The target was a gammaproteobacterial tRNA(adenine(34)) deaminase, an enzyme that converts adenosine to inosine at the tRNA wobble position. Its binding site spanned helices and strands, mixing hydrophobic patches with charged and polar side chains.

Target sequence: MNNDFYMEKCIKLAKLGMSLGEVPVGAAIIIDNKIISESYSSSIMLNDPTAHAEIIAIRNASKAVNNYRILNSFLYTTLEPCIMCLGAISEARIKKIIYGAKSEDNIELSDKILILKKHFKLDHIPEIIGGIREDECSALLKGFFSKKR

The binder was a 125-residue nanobody that reached this site through its three CDR loops.

Starting sequence: QVQLVESGGGSVQAGGSLRLSCAASGYTSRIVAMGWFRQAPGKEREGVAALIRGVDSTYYADSVKGRFTVSLDNAKNTVYLQMNSLKPEDTALYYCAAKRPLEGILLDPDSYRYWGQGTQVTVSA

Here is the predicted structure of the unmutated complex.
Amino acid sequence: MNNDFYMEKCIKLAKLGMSLGEVPVGAAIIIDNKIISESYSSSIMLNDPTAHAEIIAIRNASKAVNNYRILNSFLYTTLEPCIMCLGAISEARIKKIIYGAKSEDNIELSDKILILKKHFKLDHIPEIIGGIREDECSALLKGFFSKKR
Amino acid sequence: QVQLVESGGGSVQAGGSLRLSCAASGYTSRIVAMGWFRQAPGKEREGVAALIRGVDSTYYADSVKGRFTVSLDNAKNTVYLQMNSLKPEDTALYYCAAKRPLEGILLDPDSYRYWGQGTQVTVSA
Repeated sequence: MNNDFYMEKCIKLAKLGMSLGEVPVGAAIIIDNKIISESYSSSIMLNDPTAHAEIIAIRNASKAVNNYRILNSFLYTTLEPCIMCLGAISEARIKKIIYGAKSEDNIELSDKILILKKHFKLDHIPEIIGGIREDECSALLKGFFSKKR
Repeated sequence: QVQLVESGGGSVQAGGSLRLSCAASGYTSRIVAMGWFRQAPGKEREGVAALIRGVDSTYYADSVKGRFTVSLDNAKNTVYLQMNSLKPEDTALYYCAAKRPLEGILLDPDSYRYWGQGTQVTVSA
């Protein structure tokens, strides 16, 4: 089981971004047990509201495989993807999402995706695994936001 | 301002080894990735090896996998390239490079902002 190994990489990436003033979210894309891309949230550094860890990982992986669709890929991220990133994940045909911390709403990610499919044209639905290293991922976010007060 | 200074280049016979060093100085706290690039006469600059600081992840060109190893000494802000089993095809001007954001491919020279002046490696048959 490689989920813990890859989430550890994402946690380290999140901490790297945090040291630079970014929200501590790290992401990686894996194909055939090989890391294709690694990223952290960079919205502040790049002055780009779309520069979430997941978006950067997708962009880098797409260039690395020379295809805007990243078939048979697993996306690891320390935080449940937001609605923007879910759209990008669908467009990239990501096979599986593995995430750490859950968002603070009361809605399961699988339910959010079904709502998007029902009410929007969301053609691709990834498999979902949550809660990998969840407490560690959640603590990192809580620590960051408590210091920003 | 980041300054990168390469050293360790030279001439060696095929099968030999060299260790390149790149010392980073100046405002280095925001550098998140460092890499080695090379340019042979008449060819475009190409990625050789790269790493991300603080994460145990290294990237290599297929042509050097198993022969070259990139590493970082954080205390000295120095990245190394250990080159073993050198071939005449490895003859090139070798550059150290550094970048702040992880956006872009780590072995793509166009994704790097800071560059050293280069050190020559010559491998004779």

Numbering runs sequentially along each chain rather than following an antibody scheme. All structures and binding effects here were computed, and none was tested experimentally. Each variant was made from, and compared with, the incumbent, the best design up to that point.

## Variant 1: Tyr59Asp

The binder's Tyr59, in CDR2, hydrogen-bonded to target Glu38. Following Tyr59Asp, the nanobody was predicted to bind less tightly. No reliable binding geometry emerged. Aspartate is shorter, normally cannot donate a hydrogen bond, and would probably repel the glutamate.

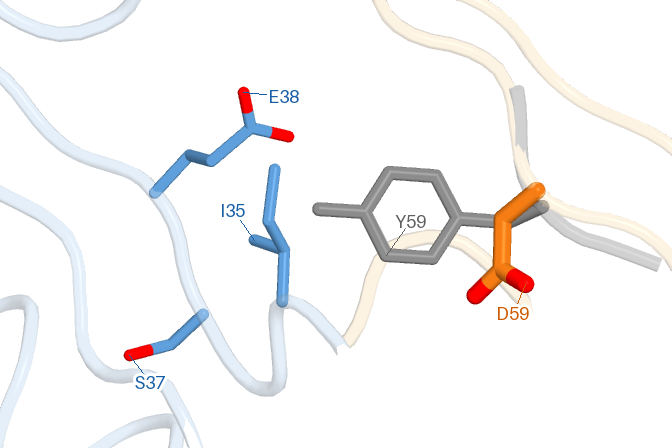
Tyr59Asp near target Ser37 and Glu38, with the old side chain gray, the new one orange and target residues blue. In every panel, a dashed line is a polar contact in that particular model; the discussion ignores those that don't recur across predictions.

## Variant 2: Asp56Val

Asp56, also in CDR2, hydrogen-bonded through its backbone to target Lys9. The predicted binding outlook for Asp56Val was negative, and the complex was left uncertain. Valine has the same backbone groups, so the cost may have come from β-branching that disturbed the loop, or from losing a negative charge near the lysine.

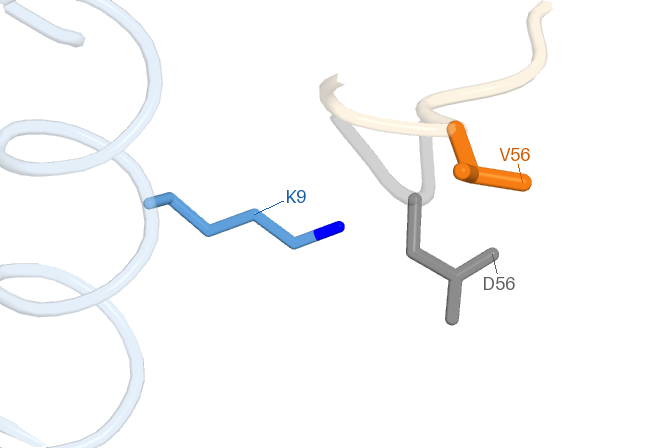
Asp56Val beside target Lys9.

## Variant 3: Ser57Tyr

Ser57 of CDR2 hydrogen-bonded to both Lys9 and Glu38 of the target. With Ser57Tyr, the target was expected to be held more weakly. The variant found no convincing placement. Tyrosine retains a hydroxyl but carries it on a long ring, probably too far out to bridge those partners.

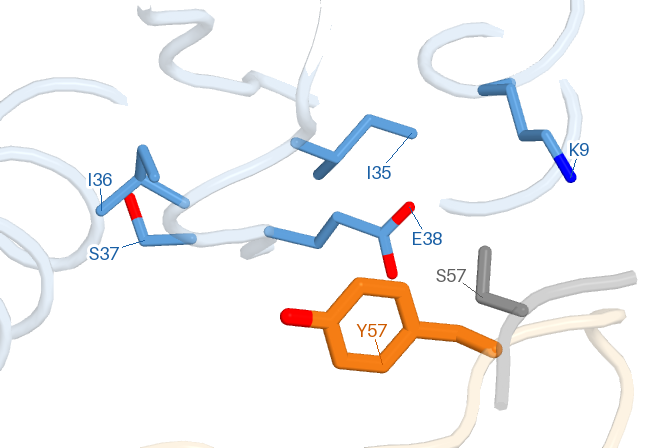
Ser57Tyr with target Lys9, Ile35 and Glu38.

## Variant 4: Arg100Asn

Arg100, in CDR3, formed a backbone hydrogen bond with target Tyr40. The computed affinity of Arg100Asn came out ahead, and it became the incumbent. Asn100 made no lasting contact with the target, so the contacts did not explain the gain. Shedding a long, positive side chain might have suited the loop or this lysine-rich site.

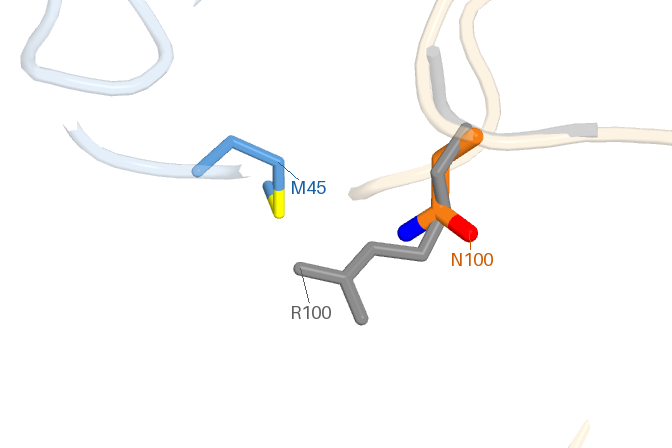
Arg100Asn near target Met45.

## Variant 5: Leu106Gly

Leu106 of CDR3 had no persistent partner on the target. Leu106Gly probably impaired binding, according to the prediction. Glycine likewise stayed out of contact, which suggested an indirect effect: removing the leucine may have loosened the loop's own packing.

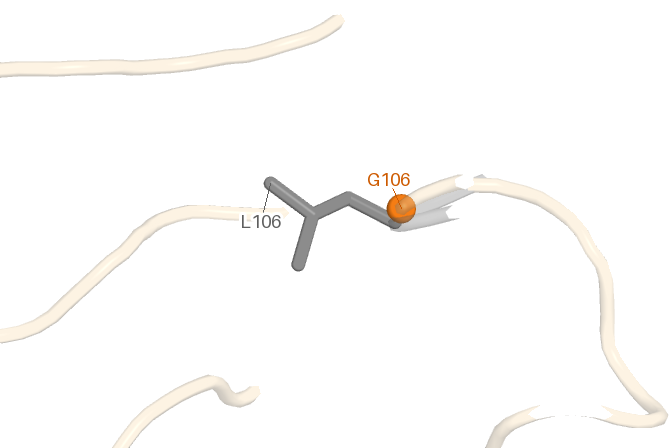
Leu106Gly, with no target residue close enough to draw.

## Variant 6: Glu103Gly

In the incumbent, Glu103 of CDR3 rested against target Ile56. The binder carrying Glu103Gly fell far short in predicted binding, and its position on the target became unclear. Even a charged side chain can pack through its methylene groups. Glycine removed that surface and probably made the loop more flexible.

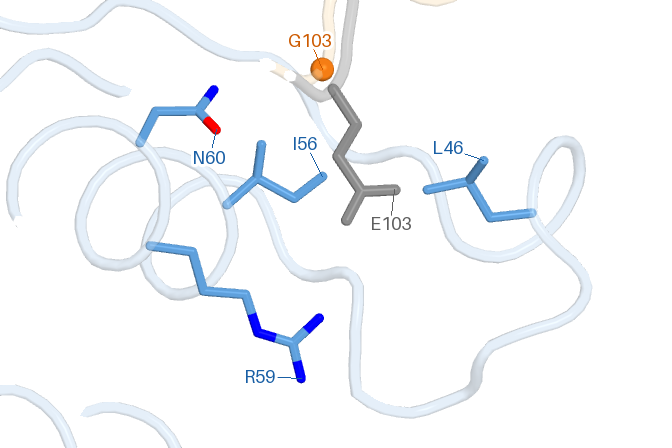
Glu103Gly among target Leu46, Ile56, Arg59 and Asn60.

## Variant 7: Leu102Trp

Leu102 of CDR3 nestled against target Ser39 and Tyr40. After Leu102Trp, binding was predicted to be much weaker. No dependable complex was obtained, perhaps because the large, rigid indole could not fit where leucine had sat.

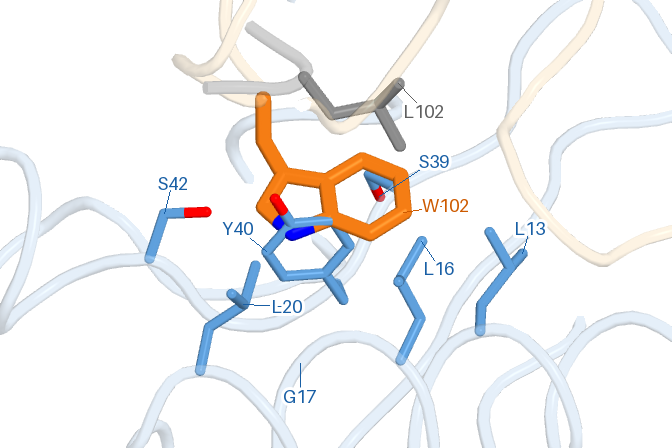
Leu102Trp overlaid on the earlier design's pose, with target Leu13, Leu16, Ser39 and Tyr40.

## Variant 8: Val55Glu

Val55 of CDR2 lay against target Lys12 and Leu13. For Val55Glu, the computed outlook was strongly negative, with no trustworthy docking arrangement. Nearby lysines might seem to invite an acid, but valine was probably using the hydrocarbon stem of the lysine together with the leucine. Burying a carboxylate there would be costly.

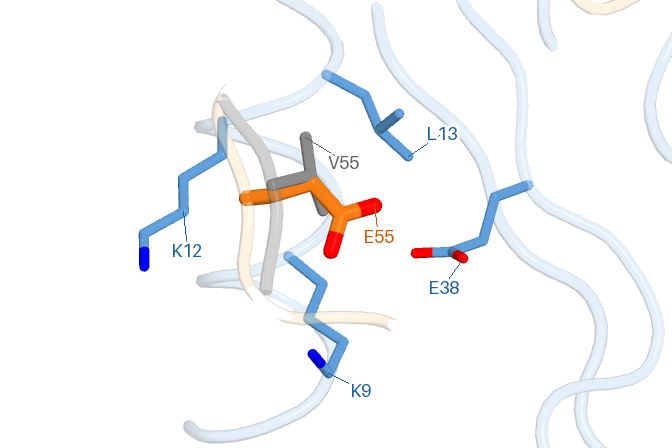
Val55Glu with target Lys9, Lys12, Leu13 and Glu38.

## Variant 9: Leu102Phe

This mutation returned to the binder's leucine against target Ser39 and Tyr40. With Leu102Phe in place, the predicted hold on the target was far weaker. The binding mode was again unresolved. As both aromatic replacements were hydrophobic, the site seemed to select for leucine's size and branched shape.

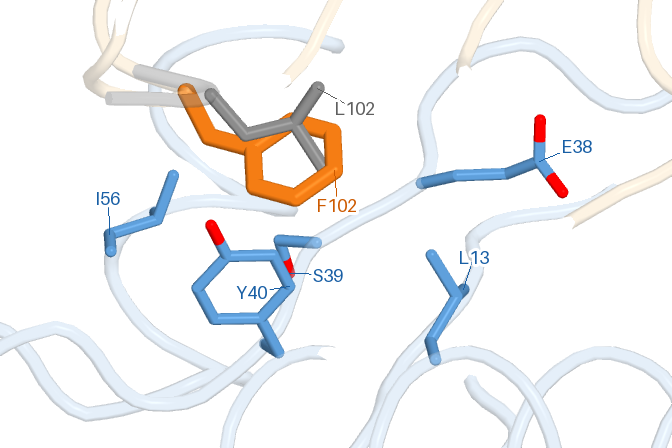
Leu102Phe with target Glu38, Ser39, Tyr40 and Ile56.

## Variant 10: Ser57Leu

The binder's Ser57 still linked target Lys9 and Glu38. The modelled affinity of Ser57Leu came out far behind the incumbent's, and no clear pose formed. Leucine's side chain cannot hydrogen-bond, and it probably pushed nonpolar bulk between the charged groups.

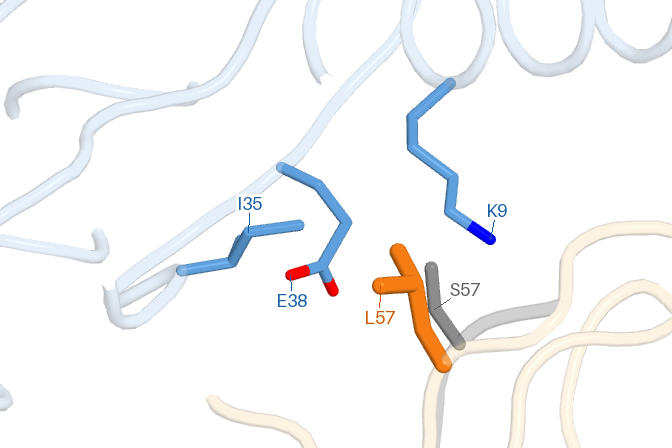
Ser57Leu with target Lys9, Ile35 and Glu38.

## Variant 11: Ser57Tyr

Tyrosine again replaced the serine bonded to target Lys9 and Glu38, this time in the binder carrying Asn100. Ser57Tyr was predicted to impair binding severely. Its placement remained uncertain, as in the earlier background, consistent with a local shortage of room.

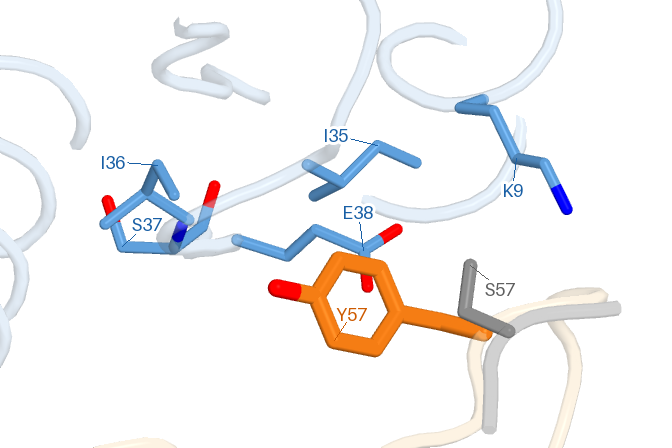
Ser57Tyr overlaid on the earlier design's pose, with target Lys9, Ile35 and Glu38.

## Variant 12: Gly104Thr

Gly104 of CDR3 made a backbone hydrogen bond to target Asn60. The Gly104Thr binder underperformed the incumbent in computed binding and lacked a well-defined pose. Glycine permits close approaches and unusual backbone angles, either of which a β-branched threonine could have obstructed.

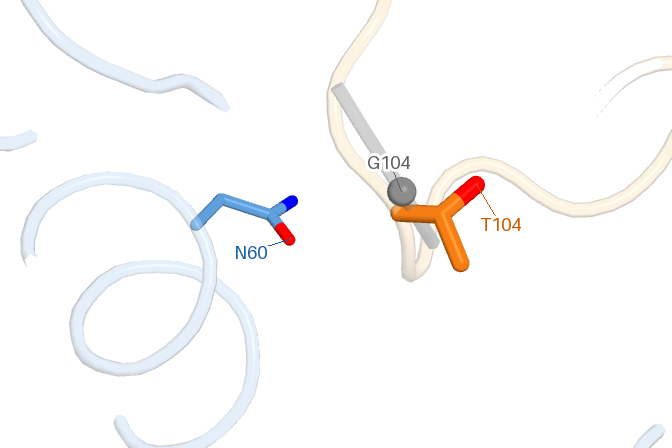
Gly104Thr beside target Asn60.

## Variant 13: Ile105Leu

Ile105 of CDR3 leaned on target Lys63. Following Ile105Leu, the nanobody was predicted to bind more tightly, and this variant became the incumbent. Leu105 kept the Lys63 contact and also reached target Asn60 and Ala64. Moving the branch one carbon outward apparently let the side chain cover more of this helix.

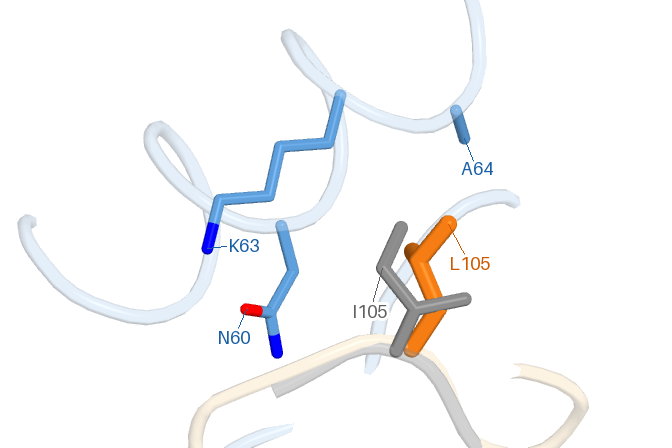
Ile105Leu against target Asn60, Lys63 and Ala64.

## Variant 14: Ile31Val/Met34Phe/Pro101Asn

Ile31 and Met34, in CDR1, had no consistent target contacts, while Pro101 of CDR3 sat against target Met45 and Leu46. The predicted outlook for Ile31Val/Met34Phe/Pro101Asn was positive, and all three mutations were carried forward. Val31 and Phe34 made no stable contact either, and Asn101 only grazed target Tyr40, Met45 and Leu46. These contacts offered no explanation. Loop shape or internal packing may have changed, but no single mutation could be credited.

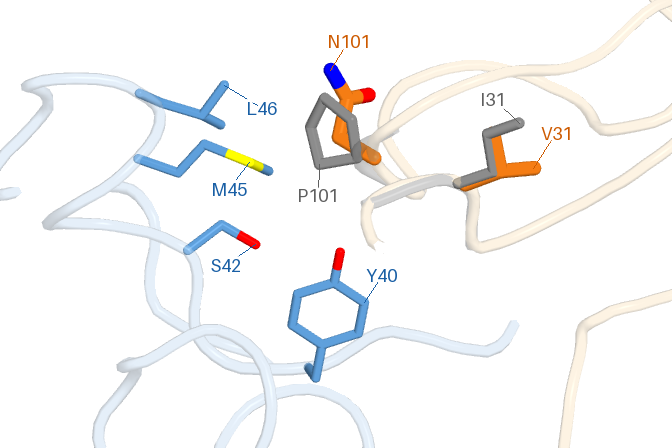
Pro101Asn and Ile31Val, with target Tyr40, Ser42, Met45 and Leu46.

## Variant 15: Ile52Phe

Ile52 of CDR2 lay against target Glu38. Were Ile52Phe adopted, the target was expected to be held far more weakly. Phe52 touched target Leu13, Leu16, Glu38 and Tyr40, but the binder's Val32 lost its contacts with Leu16 and Tyr40. The ring appeared to displace a well-fitted neighbor, a reminder to look beyond the mutated residue.

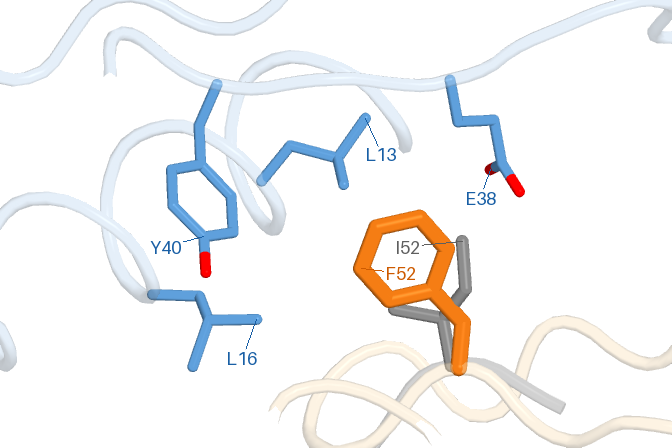
Ile52Phe among target Leu13, Leu16, Glu38 and Tyr40.

## Variant 16: Ser57Asn

The binder's Ser57 remained hydrogen-bonded to target Lys9 and Glu38. The computed affinity of Ser57Asn came out behind. Asn57 touched and hydrogen-bonded to Glu38 but lost Lys9, and a new contact between binder Arg30 and target Met45 did not compensate. Taken with tyrosine and leucine, this suggested that the bridge required a side chain both small and polar.

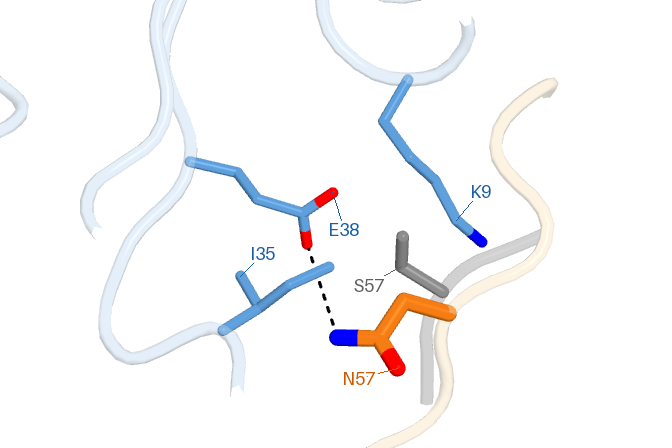
Ser57Asn with target Lys9, Ile35 and Glu38.

## What the predictions favor

The best design carried Ile31Val/Met34Phe/Arg100Asn/Pro101Asn/Ile105Leu. It was predicted to bind far better than the starting nanobody, with a confidently modelled interface.

Final sequence: QVQLVESGGGSVQAGGSLRLSCAASGYTSRVVAFGWFRQAPGKEREGVAALIRGVDSTYYADSVKGRFTVSLDNAKNTVYLQMNSLKPEDTALYYCAAKNNLEGLLLDPDSYRYWGQGTQVTVSA

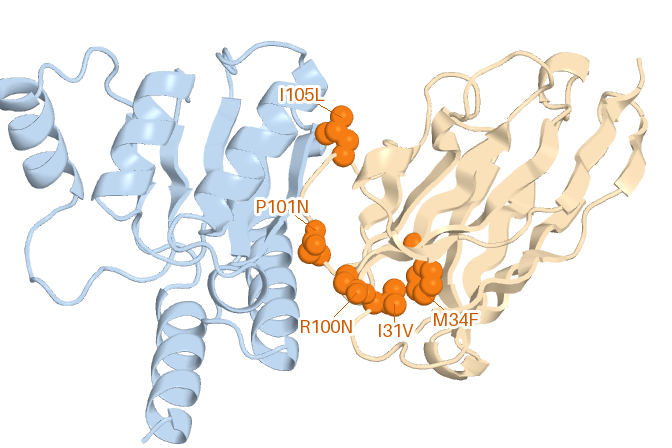
The whole final complex, with the target pale blue, the binder pale orange and side chains differing from the start as orange spheres.

Around target Lys9 and Glu38, the predictions favored precise polar contacts from CDR2: a small serine at 57 bridging both, tyrosine at 59 bonding to Glu38, and the backbones of Val55 and Asp56 meeting Lys9. Beside them, compact aliphatic side chains fitted best, with binder Val55 on target Lys12 and Leu13, Ile52 on Glu38, and Val32 on Leu16 and Tyr40.

In CDR3, they favored Leu102 against target Ser39 and Tyr40, with its backbone and that of Gly104 bonding to target Asn60. Position 103 benefited from keeping its glutamate, which finally rested on target Leu46, and leucine at 105 covered target Asn60, Lys63 and Ala64. Asparagine was preferred to arginine at 100, and leucine to glycine at 106, though neither contacted the target steadily. Framework Lys65 lay near target Lys34, a possible repulsion that no variant explored.

The predictions argued against aromatic rings at binder positions 52 and 102, larger side chains at 57 and 104, acids at 55 and 59, valine at 56, and trimming 103 or 106 to glycine.